This target is a HutD family protein from Enterobacterales, a family named for its link to histidine utilization genes; the sequence shown may be one domain of it. The binder is a 63-residue minibinder built from helices. Every structure and every outcome described here is calculated, and none has been measured in a laboratory.

Target sequence: MMHLYQLHDLPVSRWRNGGGETREIVRFPGGEDAFGWRASIATIAASGPFSSFPGADRVITLLQGDGVELEFAGKPPHALRVNRPLRFAGEESVYARLSGAPSLDFNIMTARDRFNADVCVTDGAQRAESGVAWIIAGQWRTAGKRLTAGQGVWWLSNGEAIVPQSSDALMLFTRITARHHVCPDAARSNG
Starting binder sequence: SLENISFKDLTPEEKKMFEKIKKGDVTSKEVNDFFKKDQDFLEILEQLLTDEEYERAIEVAPQ

The site on the target combines loop residues D123 to R127, A161 and Q165 to S167 with strand residues R141, R146, V163 and P164. It offers a nonpolar patch around V163 and P164, one acidic residue (D123), several arginines and exposed backbone.

In the starting model, binder helix 2 supplies N32, whose side chain hydrogen-bonds to the backbone of the target's A125, F35, which lies on V163, and K36, which pairs with D123. Q39, in the loop that follows, bonds to the backbone of Q165, and L42 on helix 3 covers R141 and V163. On helix 4, E55 forms a salt bridge with R127, I58 rests on R127 and A161, and P62 touches Q126.

Round 1 makes the mutation P62→M. P62 sits near the end of helix 4, where it meets only the target's Q126. What does a long, flexible, nonpolar side chain do here?

Prediction: P62→M is predicted to strengthen binding by a large margin, and it is carried forward. M62 touches both Q126 and R127 of the target, probably because it is longer than proline. The binder's N32 and F35 also reach the target's P164.

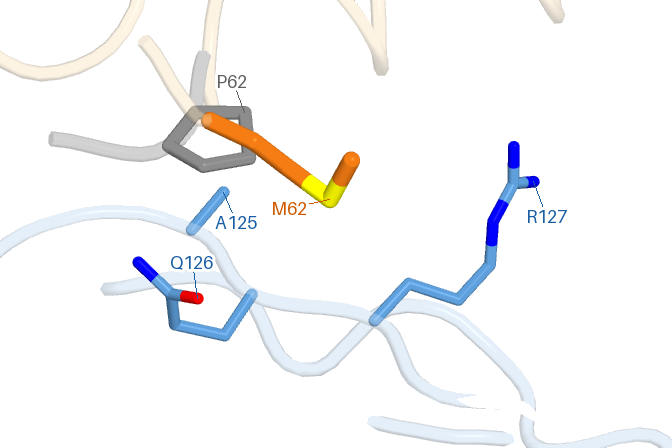
Close-up of P62→M, with the old side chain in gray, the new one in orange and the target's A125, Q126 and R127 in blue. Here and below, any dashes link polar atoms that lie close in one sampled model; only those that persist from model to model count as bonds in the text.

Round 2 tries F35→L on the running best. F35 lies on the target's V163 and P164, and its backbone hydrogen-bonds to Q165. Can a smaller side chain without a ring replace it?

Prediction: predicted affinity decreases, so F35 stays. L35 keeps the backbone bond and the contact with V163 but loses P164. Elsewhere, the binder's E43 gives up a salt bridge with the target's R141. Leucine probably covers less of the nonpolar patch than phenylalanine's ring does.

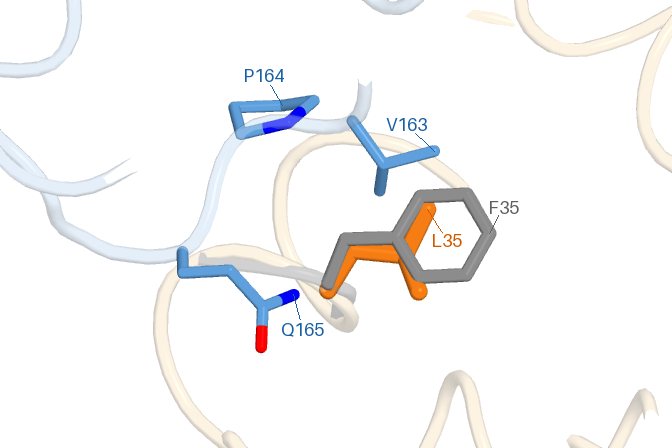
Close-up of F35→L, with the target's V163, P164 and Q165.

Round 3 combines F35→L + L42→F + Y54→R + M62→F. In the running best, F35 covers the target's V163 and P164, L42 meets V163, Y54 only grazes A161, and M62 touches Q126 and R127. Do two added rings make up for the one removed?

Prediction: the set is predicted to weaken binding severely, and it is dropped. F62 gains contact with the target's A125, and F42 still meets V163, but L35 has only marginal contact and R54 has none that lasts. F35→L was unfavorable alone and may contribute; the share of the other three cannot be separated.

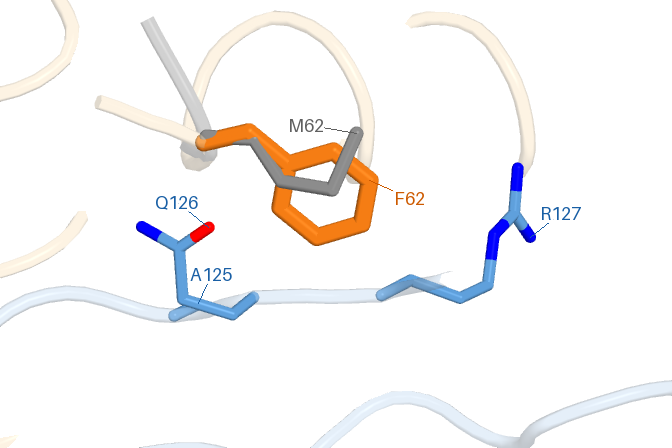
Close-up of M62→F, with the target's A125, Q126 and R127.

Round 4 returns to position 62 with M62→T. M62 spans the target's Q126 and R127. What happens when it becomes a short side chain carrying a hydroxyl?

Prediction: predicted affinity increases clearly, and T62 is carried forward. T62 sits against the target's A125 and Q126, no longer R127. The contacts do not explain the gain: L42 regains R141, but F35 loses P164, and E43 loses its salt bridge with R141.

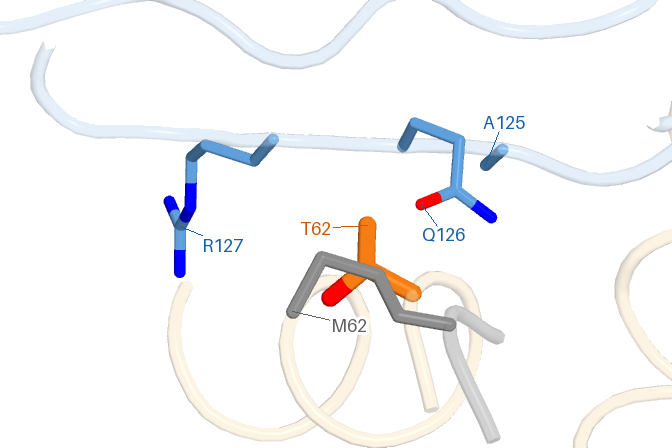
Close-up of M62→T, with the target's A125, Q126 and R127.

Round 5 combines F35→Y + K36→E + I58→V + A61→E. F35 lies on the target's V163; K36 pairs with D123 and also touches P164, S166 and S167; I58 covers R127 and A161; A61 has only slight contact with A125. How does the interface take all four?

Prediction: a large loss of affinity is predicted, and the running best stands. The model no longer places the binder reliably, so no new contacts can be read. K36→E sets a negative charge where a positive one had faced D123, a likely problem, though the round cannot isolate it.

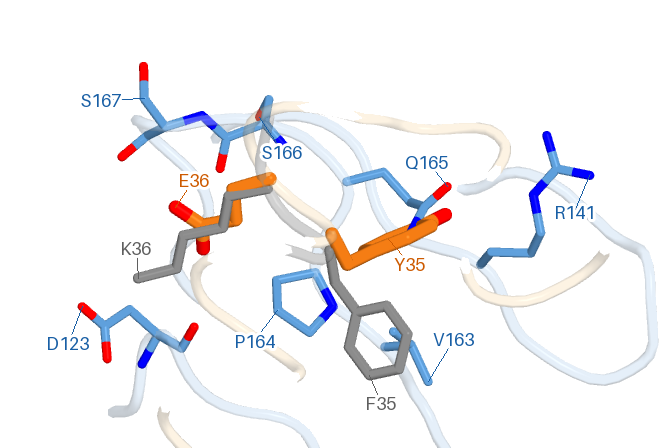
Close-up of K36→E and F35→Y, the variant laid onto the earlier design's pose, with the target's D123, R141, V163, P164, Q165, S166 and S167.

Round 6 is L42→Y. L42, on helix 3, touches the target's R141 and V163. Is a larger aromatic side chain with a hydroxyl acceptable?

Prediction: binding strength is expected to stay about the same, so L42 is kept. Y42 still meets the target's V163 but not R141, while F35 picks up P164. Tyrosine is uncharged and has a broad ring, which may be enough to hold the contact with V163.

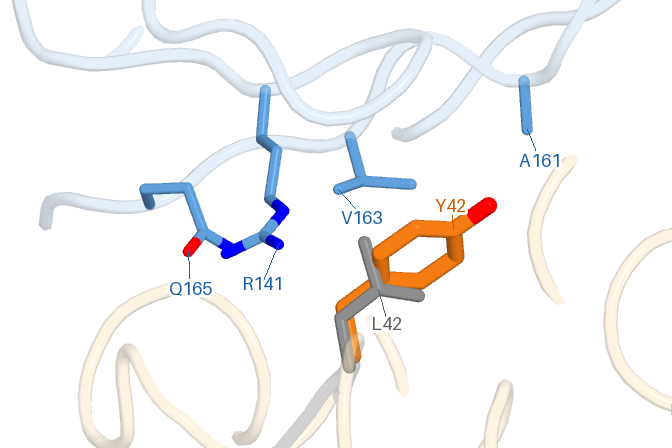
Close-up of L42→Y, with the target's R141, A161, V163 and Q165.

Round 7 is A61→M. A61, on helix 4 beside T62, makes only slight contact with the target's A125. Would a longer nonpolar side chain put this position to use?

Prediction: the mutation is predicted to weaken binding, and A61 stays. Yet M61 does rest on the target's A125, and N32 touches A125 as well. Added contact has not helped; perhaps the extra bulk fits poorly, but the contacts do not show why.

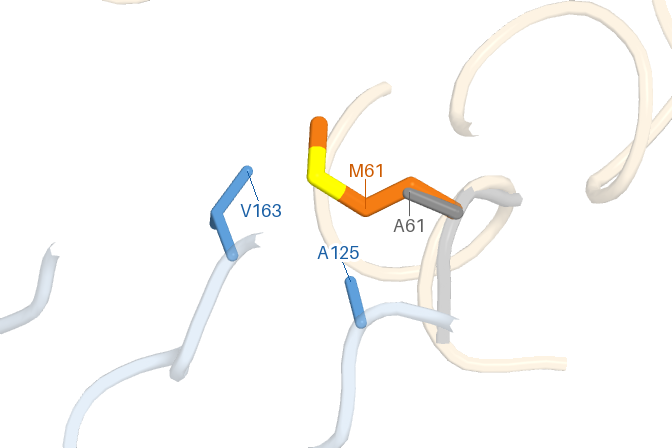
Close-up of A61→M, with the target's A125 and V163.

Round 8 is N32→H. N32 touches the target's G124 and P164, and its side chain hydrogen-bonds to the backbone of A125. Can another polar side chain do the same work?

Prediction: predicted affinity falls sharply, and N32 is retained. H32 still touches G124 and P164, but the hydrogen bond to A125 is gone. Losing that bond is the likeliest reason, since histidine is larger and differently shaped. F35's backbone does gain a bond to Q165, without rescuing the design.

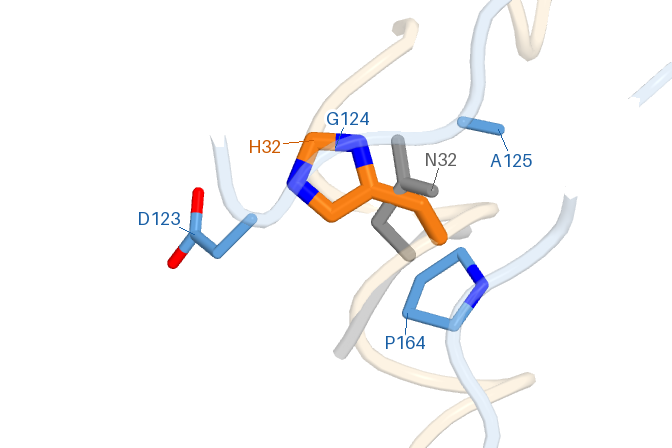
Close-up of N32→H, with the target's D123, G124, A125 and P164.

Round 9 combines Q39→E + E55→Q + E59→M + A61→R. Q39 hydrogen-bonds to the target's Q139 and to the backbone of Q165, E55 forms a salt bridge with R127, E59 comes only marginally near R127, and A61 lightly meets A125. What follows from changing all four?

Prediction: together they are predicted to weaken binding greatly, and none is kept. The binder's placement becomes unreliable in the model, so the new contacts are unknown. E55→Q removes the negative charge that had faced R127, which may matter, but no single mutation can be blamed.

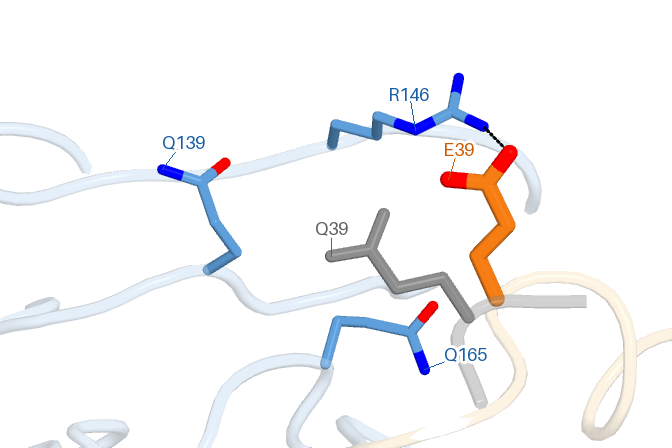
Close-up of Q39→E, with the target's Q139, R146 and Q165.

Round 10 is A61→L. A61 still has just a slight contact with the target's A125. Does a branched nonpolar side chain suit this spot?

Prediction: predicted affinity decreases, and alanine remains. L61 reaches both A125 and V163 of the target, K36 adds a hydrogen bond to the backbone of D123, and T62 touches R127. As with methionine here, more contact comes with a poorer prediction. Bulk may be the shared fault, though the contacts do not prove it.

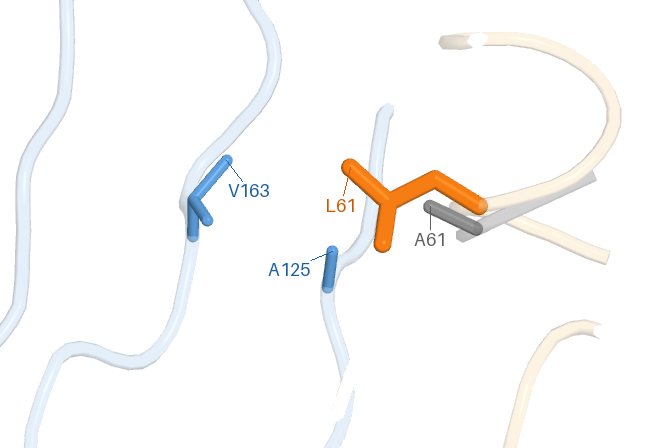
Close-up of A61→L, with the target's A125 and V163.

Round 11 is L42→K. L42 lies on the target's R141 and V163. What does a long side chain with a positive charge do between them?

Prediction: the mutation is predicted to weaken binding, and L42 stays. K42 keeps V163 but loses its contact with R141. Lysine and arginine are both positive, so repulsion is a plausible cause; uncharged tyrosine, which also lost R141, was tolerated.

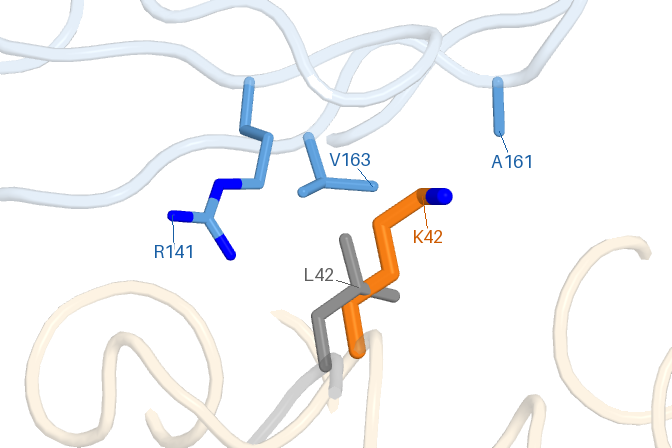
Close-up of L42→K, with the target's R141, A161 and V163.

Round 12 is T62→V. T62 rests on the target's A125 and Q126. Valine is nearly the same size but has no hydroxyl. Is the hydroxyl needed?

Prediction: essentially no change in affinity is predicted, so T62 is kept. V62 touches the same two target residues, and K36 adds a hydrogen bond to the backbone of D123. The similar size probably explains the similar result, and the hydroxyl seems dispensable.

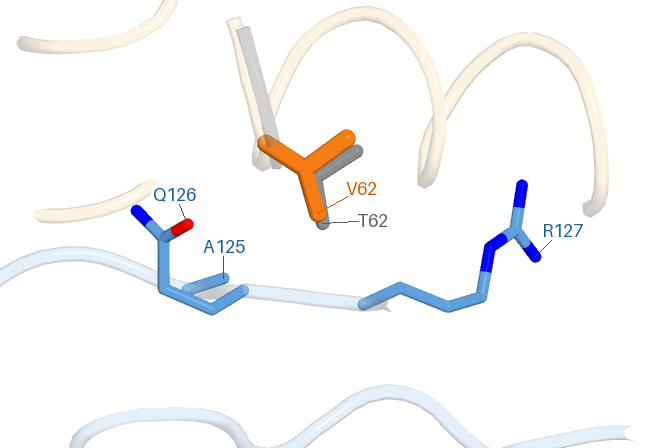
Close-up of T62→V, with the target's A125, Q126 and R127.

Round 13 combines N32→S + F35→Y + K36→M + E59→T. N32 bonds to the backbone of the target's A125, F35 covers V163, K36 pairs with D123, and E59 has a faint contact with R127. Can helix 2 be altered this much?

Prediction: a severe weakening is predicted, and all four are set aside. The model gives no dependable position for the binder, so its contacts cannot be compared. K36→M removes the charge that had paired with D123, a probable contributor, but the effects remain entangled.

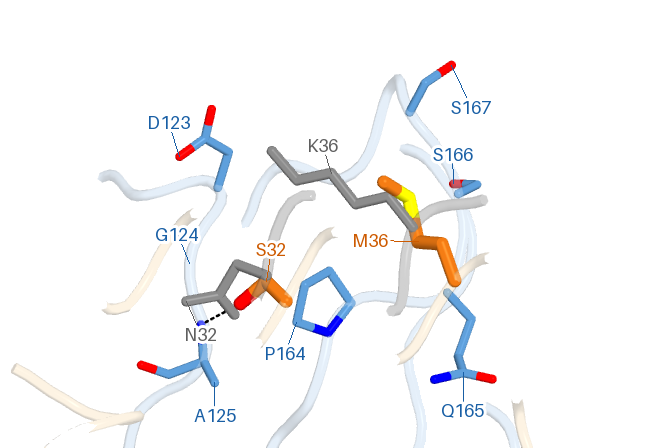
Close-up of K36→M and N32→S, with the target's D123, G124, A125, P164, Q165, S166 and S167.

Round 14 is K36→Y. K36 forms a salt bridge with the target's D123 and touches P164, S166 and S167. Could a large aromatic side chain make up for the charge?

Prediction: K36→Y is predicted to weaken binding by a wide margin, so the lysine stays. Y36 rests on Q165, S166 and S167 but loses both D123 and P164. Tyrosine carries no positive charge to pair with D123, which is the likely reason.

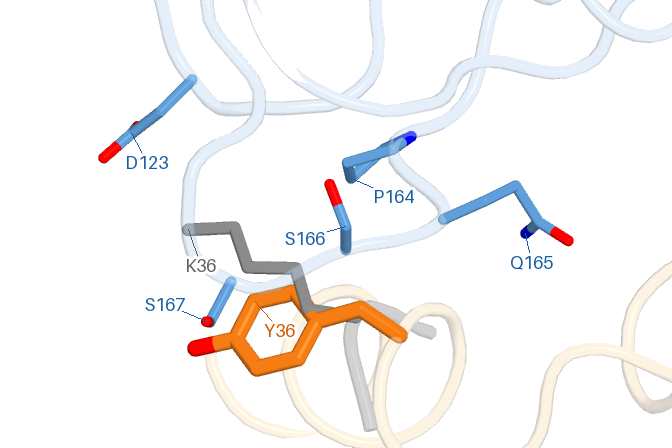
Close-up of K36→Y, with the target's D123, P164, Q165, S166 and S167.

Round 15 combines L42→R + E55→A + I58→L + E59→D. L42 covers the target's R141 and V163, E55 pairs with R127, I58 touches R127 and A161, and E59 only skims R127. Does the shorter acid at 59 offset the loss of the one at 55?

Prediction: predicted affinity drops heavily, and the running best is unchanged. D59 does form a salt bridge with R127, but A55 has no lasting contact, L58 touches the target only weakly, and R42 sits near R141, another positive charge. That like-charge pairing probably hurts, though its share is unknown.

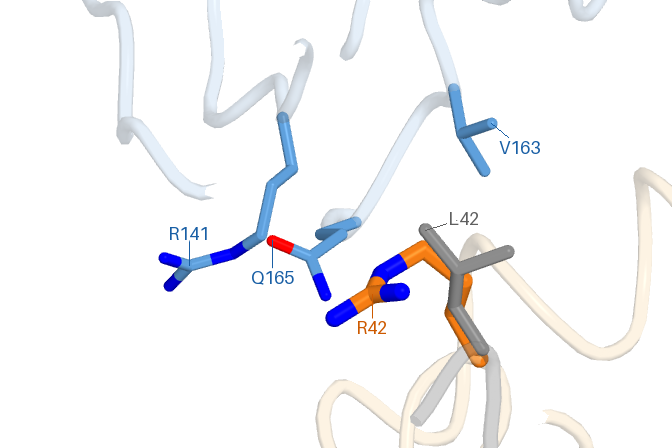
Close-up of L42→R, with the target's R141, V163 and Q165.

Round 16 is K20→R. K20 is on helix 1 and has no lasting contact with the target. Does exchanging one positive residue for another matter there?

Prediction: affinity is expected to hold steady, and K20 is kept. R20 does not settle against the target either. With the charge preserved and no contact at stake, a neutral result is unsurprising.

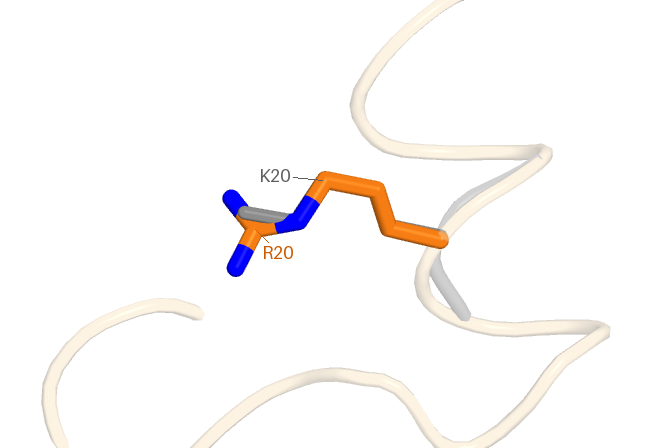
Close-up of K20→R, where no target residue is close enough to be drawn.

Round 17 combines I21→V + Q39→S + E43→D + Y54→F. Q39 bonds to the target's Q139 and to the backbone of Q165; I21, E43 and Y54 have no lasting contact in the running best. Is it wise to give up Q39's bonds?

Prediction: the set is predicted to strengthen binding clearly, and all four are carried forward. S39 has only faint contacts, but D43 forms a salt bridge with the target's R141. Opposite charges make that a reasonable source of the gain, though the round does not isolate it. K36 keeps its salt bridge with D123.

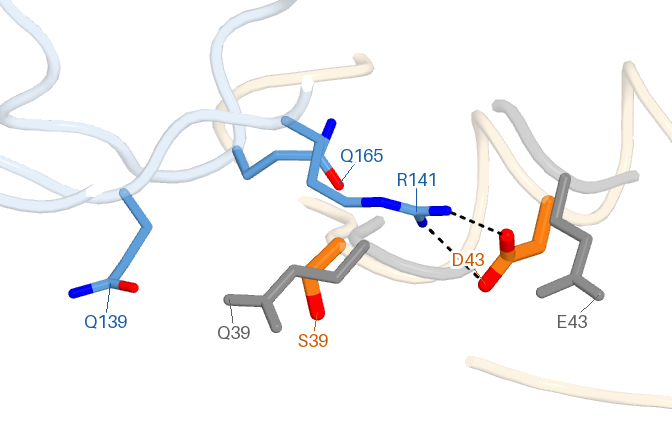
Close-up of Q39→S and E43→D, with the target's Q139, R141 and Q165.

Round 18 is E59→Q. E59 makes only a glancing contact with the target's R127. Does its negative charge count for anything?

Prediction: binding is predicted to be about as strong as before, so E59 stays. Q59 has the same glancing contact. Glutamine is similar in size but uncharged, which suggests that the charge at 59 adds little.

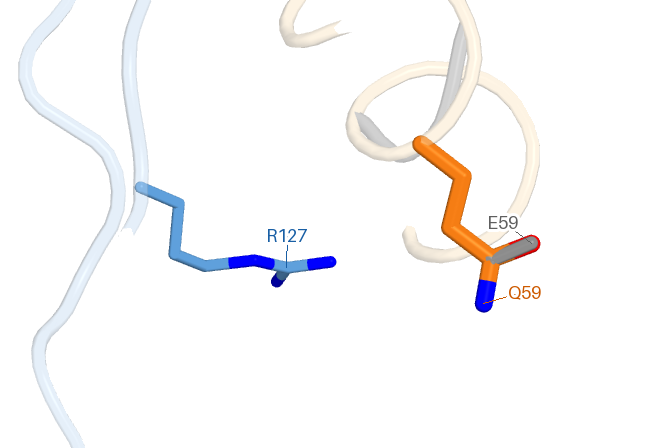
Close-up of E59→Q, with the target's R127.

The best design overall is therefore the one reached in round 17. It differs from the start by I21→V, Q39→S, E43→D, Y54→F and P62→T, and its predicted binding is far stronger.

Best binder sequence: SLENISFKDLTPEEKKMFEKVKKGDVTSKEVNDFFKKDSDFLDILEQLLTDEEFERAIEVATQ

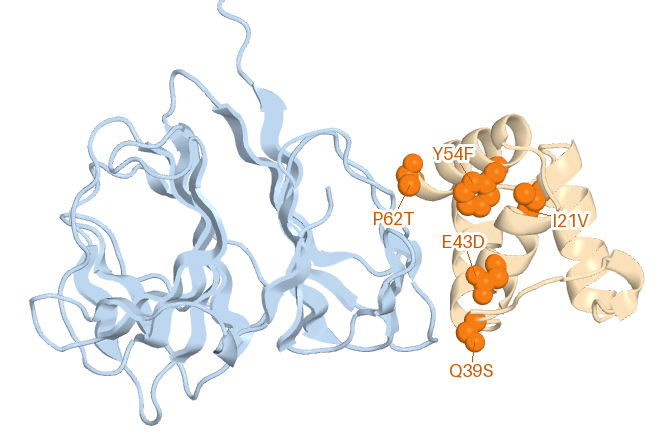
The whole final complex, with the target in pale blue, the binder in pale orange and the side chains that differ from the start as orange spheres.

What does this target want from a binder? The predictions favor a positive side chain at 36 to pair with the target's D123: tyrosine there was very unfavorable alone, and glutamate and methionine appeared only in failing sets. They favor asparagine at 32, whose side chain bonds to the backbone of A125, and phenylalanine at 35 over V163 and P164; leucine was worse, and tyrosine was tested only in failing sets.

Position 42 suits an uncharged side chain with enough nonpolar surface for V163. Leucine and tyrosine score alike, while a positive charge beside R141 is best avoided. An acid at 43 can pair with R141, and one at 55 with R127, but both lessons rest on combined mutations. At 62, threonine or valine is favored over methionine, and methionine over proline. Position 61 should stay small, since methionine and leucine both lowered predicted affinity despite touching more of the target. Contact alone, then, is a poor guide: charge and fit count too.